The target is 5-hydroxyisourate hydrolase from Exophiala mesophila: MASPITCHVLNTLSGTPAAGLNATLTLLSASDSNSVGQSPVSFTALTNEDGRVKDWTSTADKSLFDTLEQFATGERVPWSIKFEIGEWYDRQGVESFWPEVEVKFYVKKGERHYHVPVLVGPWTYTTYRGS

The starting binder is a nanobody: QVQLQESGGGLVQAGGSLRLSCAASGNTSSIIYMGWYRQAPGKEREFVASIILGIVTEYADSVKGRFTISRDNAKNTVYLQMNSLKPEDTAVYYCAVIQLDPDEDDDLSEYWGQGTQVTVSS

In silico complex, binder last:
Amino acid sequence: MASPITCHVLNTLSGTPAAGLNATLTLLSASDSNSVGQSPVSFTALTNEDGRVKDWTSTADKSLFDTLEQFATGERVPWSIKFEIGEWYDRQGVESFWPEVEVKFYVKKGERHYHVPVLVGPWTYTTYRGS
Amino acid sequence: QVQLQESGGGLVQAGGSLRLSCAASGNTSSIIYMGWYRQAPGKEREFVASIILGIVTEYADSVKGRFTISRDNAKNTVYLQMNSLKPEDTAVYYCAVIQLDPDEDDDLSEYWGQGTQVTVSS
Repeated sequence: MASPITCHVLNTLSGTPAAGLNATLTLLSASDSNSVGQSPVSFTALTNEDGRVKDWTSTADKSLFDTLEQFATGERVPWSIKFEIGEWYDRQGVESFWPEVEVKFYVKKGERHYHVPVLVGPWTYTTYRGS
Repeated sequence: QVQLQESGGGLVQAGGSLRLSCAASGNTSSIIYMGWYRQAPGKEREFVASIILGIVTEYADSVKGRFTISRDNAKNTVYLQMNSLKPEDTAVYYCAVIQLDPDEDDDLSEYWGQGTQVTVSS
């Protein structure tokens, strides 16, 4: 089964995919008061050679699918993907204006897939809702 | 698929000018990024200039003030006007585009040209 949330990252400085980029997918609380003293539910990955994340690793016991199943049908829940592009560019000897890029978006239970494409660079980034 | 056709390279004396062109054709849709890169012998390919959404330009420090990138959106063509050329500008210049690719359900795809040689003699 394909992951319900995927992303694709291209690097404008090289004109090629951003491979080996650390990404963190985080469930954002609808109420921050409920997250006091607890780590957010999150998932991690490295982008592959095509600059894509197709599967996430849970930092907790629940899978991404099981986490999504706990919400009410039709409930719109905020999530983010944070890309560690500052450290990624640092490893290449490139100074980035951005320490990271975090894209926030809503996910509704019952939809099959969300795709987050991002065009990154040291001075600009662009994103849109993918298919 | 998208094909890129570069032109305008050649031999020029130091202090001279050249204008490079790169035309994108094929199954194009929303080209959001067009850029120029160069690779000198024995060196890695490096960024030269880019234009995002036909508006936002960026330049490598080594070319600022001498090179100008521009785009003709109607023709899906990007230009690189290179003035005050120096011998260290000698390289193969490559065009690249990034688009929301109709062949990939509007996901991002990158395409590269074959390159055009620029030689600046002292």

The site combines a nonpolar patch on the target's strands (Leu10, Pro117, Leu119), a polar cluster (His8, Arg52, His115) and loops carrying Thr12, Trp123 and Tyr128. The nanobody meets it with all three CDR loops and part of its framework. All structures and binding outcomes here are computed, and none is measured.

Numbering is sequential along each chain and follows no antibody scheme. Mutated residues always belong to the binder, and the partners they touch to the target. Each candidate is made from the best design so far, called the reference, and compared with it.

The first mutation is Asp107Leu in CDR3. The aspartate hydrogen-bonds to His8 and His115 and forms a salt bridge with the target's Arg52. Computed binding goes down. Leucine rests against His8 and Arg52 but cannot make those polar bonds, and here the new packing apparently fails to compensate.

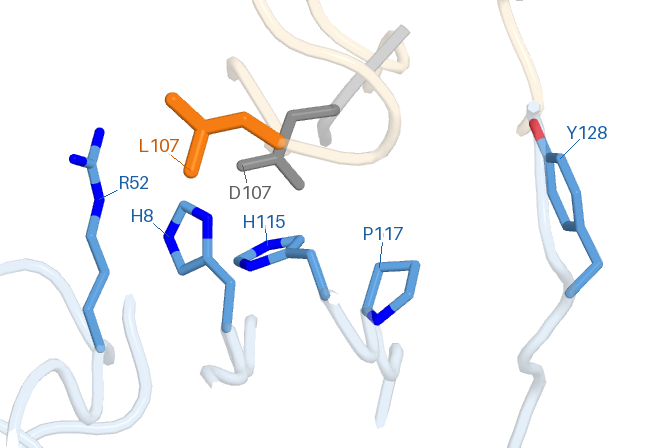
Asp107Leu, with the old side chain in gray, the new one in orange, and target residues including His8, Arg52 and His115 in blue. Each close-up shows one of several predicted models, with close polar atoms joined by dashes; the description keeps to bonds found in a majority of the models.

Next come Tyr33Thr, Ile52Glu, Ile98Trp and Ser109Tyr together. Tyr33 in CDR1 packs against Thr12 and hydrogen-bonds to its backbone, Ile52 in CDR2 touches Thr124, Ile98 in CDR3 sits on Leu10 and Leu119, and Ser109 has no steady partner. This candidate ranks far lower. It cannot be placed reliably on the target, so there are no contacts to explain why.

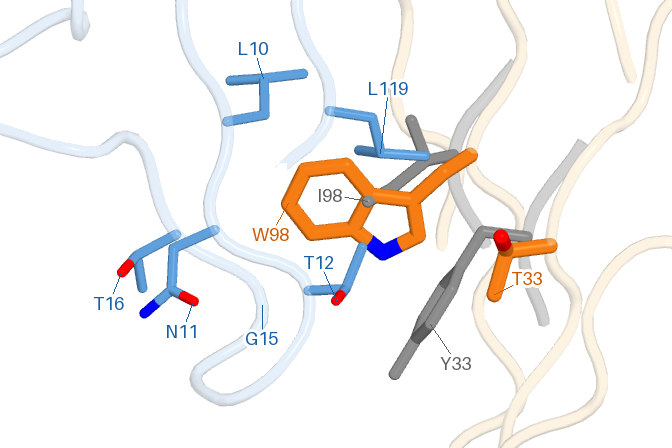
Ile98Trp and Tyr33Thr near the target's Leu10, Thr12, Gly15 and Leu119.

Another candidate combines Tyr33Thr with Asp105Ser, Leu108Met and Glu110Phe in CDR3. Asp105 makes a backbone hydrogen bond to Ser131, Leu108 covers the nonpolar patch and Tyr128, and Glu110 lies against Leu10. The combination underperforms in silico. Met108 and Phe110 both reach more of the target, but Thr33 loses Thr12 and Ser105 only grazes Ser131. The lost bonds may outweigh the added packing.

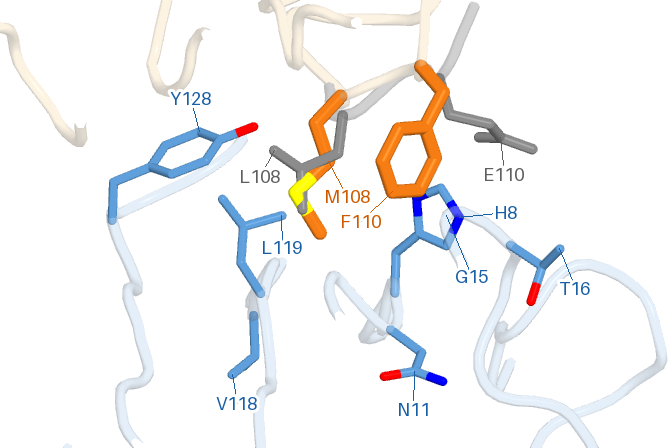
Leu108Met and Glu110Phe with the target's His8, Gly15, Thr16, Leu119 and Tyr128.

Tyr33Gly, Asp105Glu, Asp107Leu and Ser109Pro alter the residues bonded to Thr12, Ser131 and the polar cluster, plus a serine with no lasting contact. The modelled interface deteriorates sharply, and no dependable binding arrangement emerges. Glycine loosens a backbone and proline restricts it, so altered loop shapes could be adding to the loss of side-chain bonds.

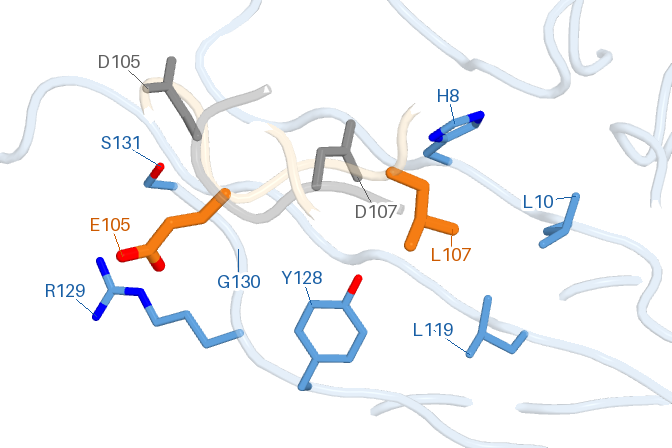
Asp107Leu and Asp105Glu with the target's His8, Leu10, Tyr128 and Ser131.

Glu110Leu, on its own, replaces the glutamate lying against Leu10. Computed binding goes up, and this candidate becomes the reference. Leu110 settles against Gly15 and Thr16, although the binder's Phe47 loses its packing with the target's Trp123. Shielding a charge from water is costly without a partner, so a nonpolar side chain probably suits this uncharged spot better.

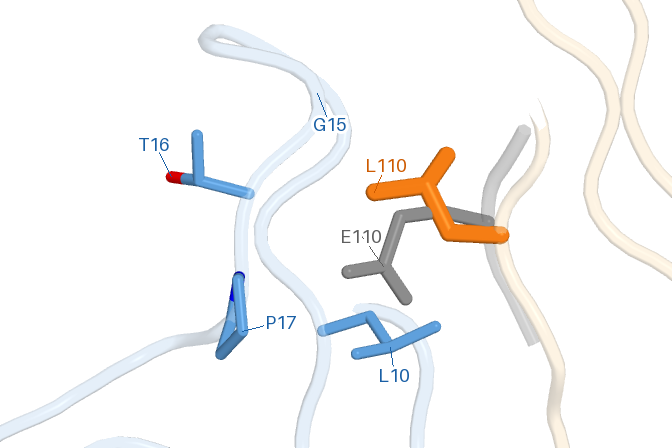
Glu110Leu beside the target's Leu10, Gly15, Thr16 and Pro17.

With Leu110 carried forward, Tyr33Arg and Glu58Gln change the ring on Thr12 and the CDR2 glutamate on Trp123. The pair is predicted to be severely damaging, and the binder's position becomes uncertain. Putting a flexible, charged arginine in place of a ring is the more drastic change and the likelier cause, but neither mutation is tested alone.

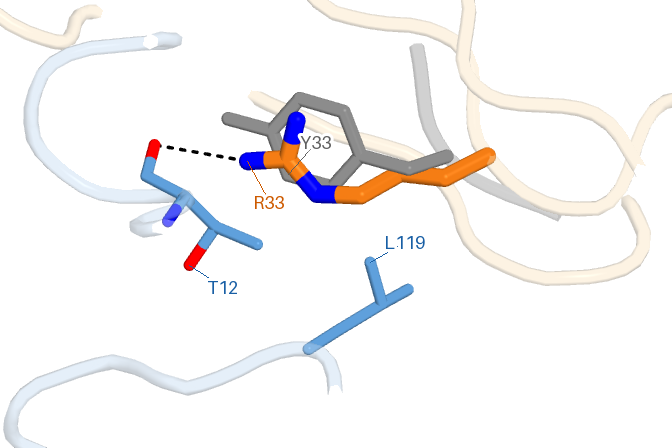
Tyr33Arg with the target's Thr12 and Leu119.

Ile98Trp, Leu100Tyr, Asp107Lys and Leu108Gln all fall in CDR3. Ile98 and Leu108 cover the nonpolar patch, Leu100 touches Tyr128, and Asp107 engages the polar cluster. Computed binding drops steeply, and the nanobody shifts on the target. Trp98 and Tyr100 find contacts, but Gln108 holds none, Lys107 merely brushes Arg52, and the binder's Tyr33 loses its hydrogen bond. Plausible costs include a positive charge facing arginine and a polar amide where leucine used to pack.

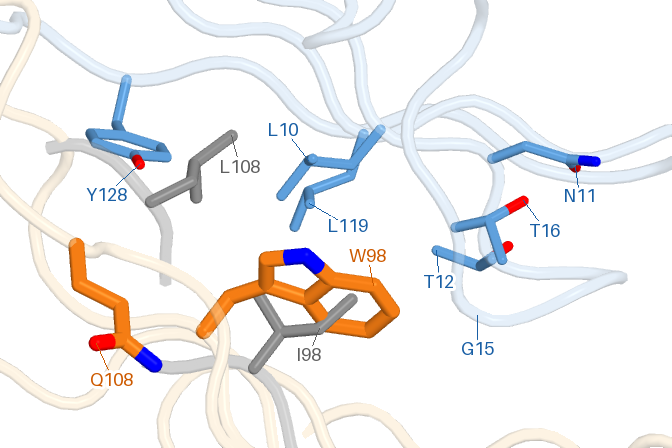
Ile98Trp and Leu108Gln with the target's Leu10, Gly15, Leu119 and Tyr128.

Ile98Phe puts an aromatic ring in place of the branched side chain on Leu10 and Leu119. It ranks far below the reference. The ring keeps both partners and adds Thr12 and Gly15, yet the binder's Tyr37 loses its packing against Ser14, and its Leu110 against Thr16. The ring may be too bulky to let these neighbors sit properly, which would also fit both candidates containing Trp98.

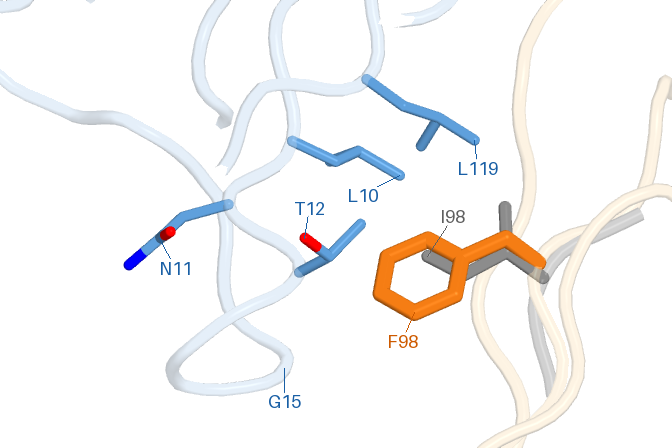
Ile98Phe among the target's Leu10, Thr12, Gly15 and Leu119.

Ile32Val trims one carbon from a CDR1 residue resting on Leu119. The modelled interface deteriorates. Valine hardly reaches Leu119, and the binder's Leu110 slips off Thr16. A new hydrogen bond from its Asp106 to Ser131 does not make up the difference, suggesting that isoleucine's reach matters.

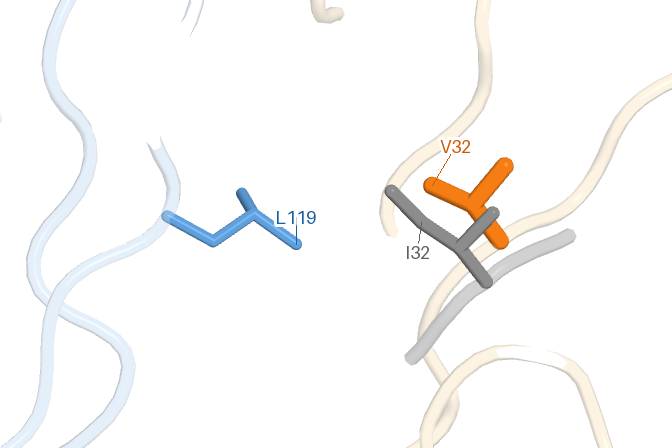
Ile32Val next to the target's Leu119.

The next candidate carries Tyr33His, Asp106Phe, Leu108Trp and Leu110Phe. In the reference, Tyr33 bonds to Thr12, Asp106 makes a backbone hydrogen bond to Tyr128, Leu108 covers the patch, and Leu110 meets Gly15 and Thr16. The set ranks lower. Trp108 spreads widely and bonds to the backbone of His8, but His33 gives up Thr12, and the binder's framework Trp112 loses its hydrogen bond to Gly15. Larger rings may be gaining contacts at their neighbors' expense.

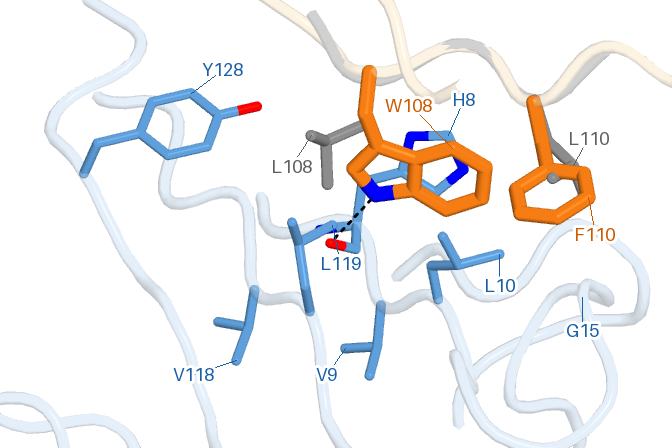
Leu108Trp and Leu110Phe with the target's His8, Val9, Leu10, Gly15 and Leu119.

Ile52Val and Val56Thr change CDR2 residues that skim Thr124, while Asp105Pro and Asp106Ser change those with backbone bonds to Ser131 and Tyr128. Together they underperform in silico. Pro105 now makes a backbone bond to Tyr128, Ser106 touches Gly130, and the binder's Asp107 stops packing against His8. This looks like a less favorable seating of CDR3, though no single mutation can be blamed.

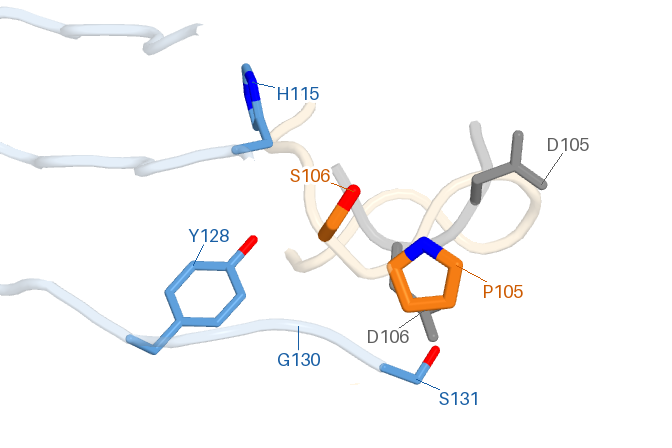
Asp106Ser and Asp105Pro near the target's His115, Tyr128, Gly130 and Ser131, with the old binder overlaid on the new pose.

Tyr33Phe, Leu53Asp, Glu58Ile and Asp106Asn span all three CDRs. Tyr33 and Asp106 hold their bonds to Thr12 and Tyr128, Glu58 leans on Trp123, and Leu53 has no regular partner. This candidate outperforms the reference in silico and takes its place. Phe33 still packs against Thr12 without the hydroxyl's bond, Asp53 hydrogen-bonds to Tyr128, Ile58 covers Trp123 and Thr124, and Asn106 touches Gly130. The added polar bond and broader nonpolar contact may both help, but the credit belongs to the group.

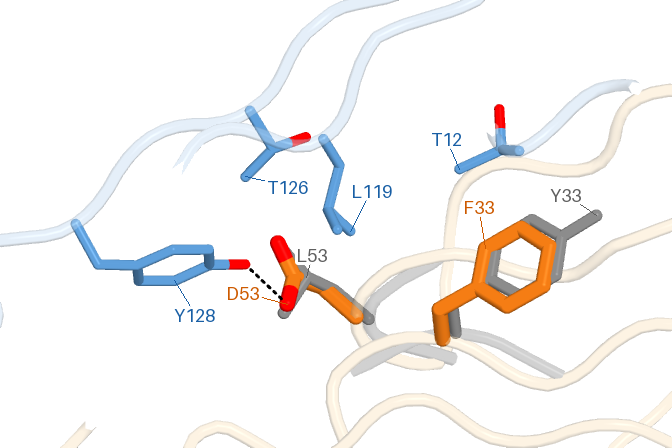
Tyr33Phe and Leu53Asp with the target's Thr12, Leu119, Thr126 and Tyr128.

On that background, Asp107Val and Leu108Met replace the aspartate at the polar cluster and the leucine now touching His8 as well as the patch. The pair is predicted to be tolerated, ranking about level, and the reference stays. Met108 keeps the leucine's partners, while Val107 only skirts Arg52 and His115. New contacts elsewhere, including a hydrogen bond from the binder's Asp105 to the target's His113, may offset the lost polar bonds.

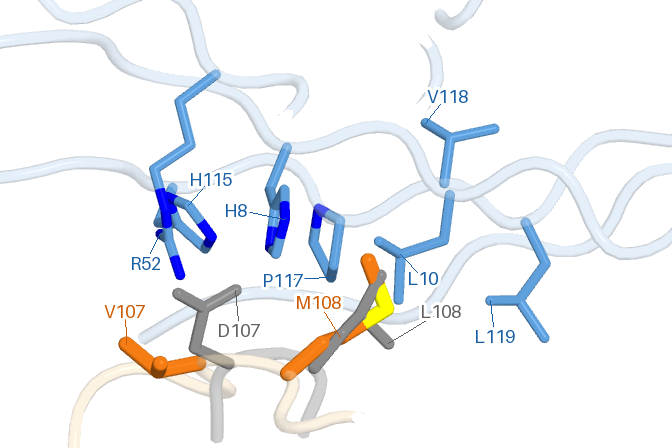
Leu108Met and Asp107Val with the target's His8, Leu10, Arg52, His115 and Pro117.

Leu108Asn swaps that same leucine on the patch for a polar residue of similar size. Computed binding goes down. Asn108 makes no lasting contact, and the binder's Asp53 loses its bond to Tyr128. Set beside the methionine result, this suggests that the patch needs a hydrophobic partner here.

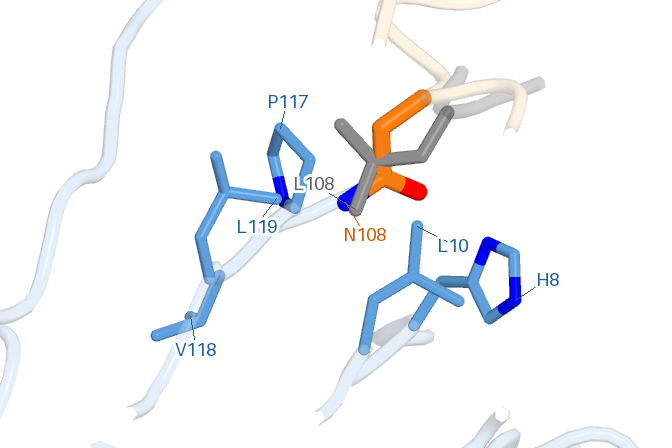
Leu108Asn with the target's His8, Leu10, Pro117 and Leu119.

Pro102Ile and Glu104Asp change two CDR3 residues that have no consistent contact with the target. The modelled interface improves, and both mutations join the reference. Ile102 packs against Gly130, while Asp104 remains without a partner. Elsewhere in the binder, Asp53 gains packing with Tyr128, Leu100 reaches Pro117, and Asp105 bonds to His113. Removing proline may let the loop settle more closely, though the two mutations are not tested separately.

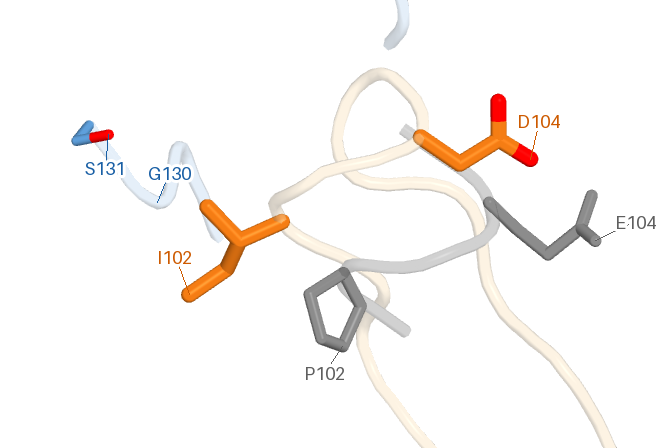
Pro102Ile and Glu104Asp near the target's Gly130 and Ser131.

Leu100Phe enlarges the residue lying on Pro117 and Tyr128. Computed binding is essentially unchanged, so the reference keeps leucine. The ring retains both partners and adds Arg129, while the binder's Leu108 loses contact with His8, perhaps an even trade.

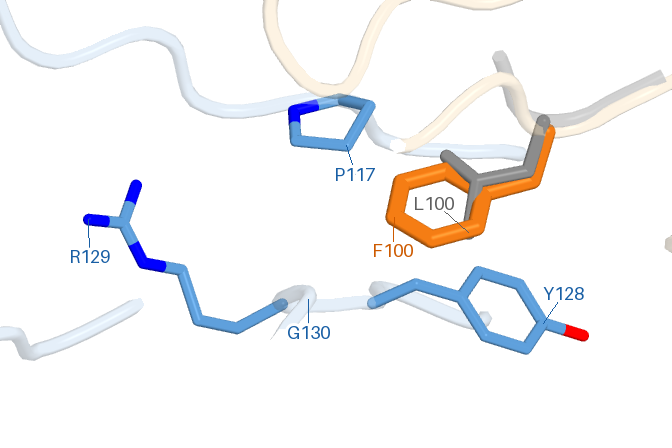
Leu100Phe beside the target's Pro117, Tyr128, Arg129 and Gly130.

The best design overall carries Tyr33Phe, Leu53Asp, Glu58Ile, Pro102Ile, Glu104Asp, Asp106Asn and Glu110Leu. It ranks far higher than the starting nanobody, and its interface is predicted with confidence.

Its sequence is: QVQLQESGGGLVQAGGSLRLSCAASGNTSSIIFMGWYRQAPGKEREFVASIIDGIVTIYADSVKGRFTISRDNAKNTVYLQMNSLKPEDTAVYYCAVIQLDIDDDNDLSLYWGQGTQVTVSS

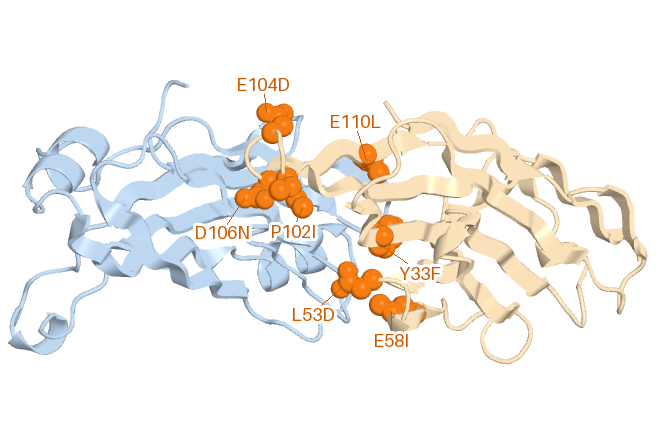
The whole final complex, with the target in pale blue, the binder in pale orange and the side chains that differ from the start as orange spheres.

Against this target, the predictions favor well-fitted hydrophobic side chains over the Leu10, Pro117 and Leu119 patch. On the binder, that means isoleucine at 32 and 98, leucine or phenylalanine at 100, and leucine or possibly methionine at 108. Nearby, leucine is preferred to glutamate at 110, the only gain traced to a single mutation.

Around that core, they favor phenylalanine or tyrosine at binder position 33 against Thr12, with framework Tyr37 and Trp112 bonding to the target's backbone. The binder's Asp53 facing Tyr128, Ile58 on Trp123 and Ile102 on Gly130 are supported as parts of combinations. Its Asp107 complements the target's histidines and Arg52, although valine is tolerated alongside Met108 in a later design.

The predictions argue against aromatic bulk at binder position 98, a shorter side chain at 32, a polar amide at 108 and leucine at 107. Lysine at 107 and small, charged or histidine residues at 33 also look risky, though they appear only in combinations. A larger side chain is favored only if the whole modelled interface benefits, so check what its neighbors lose as well as what it gains.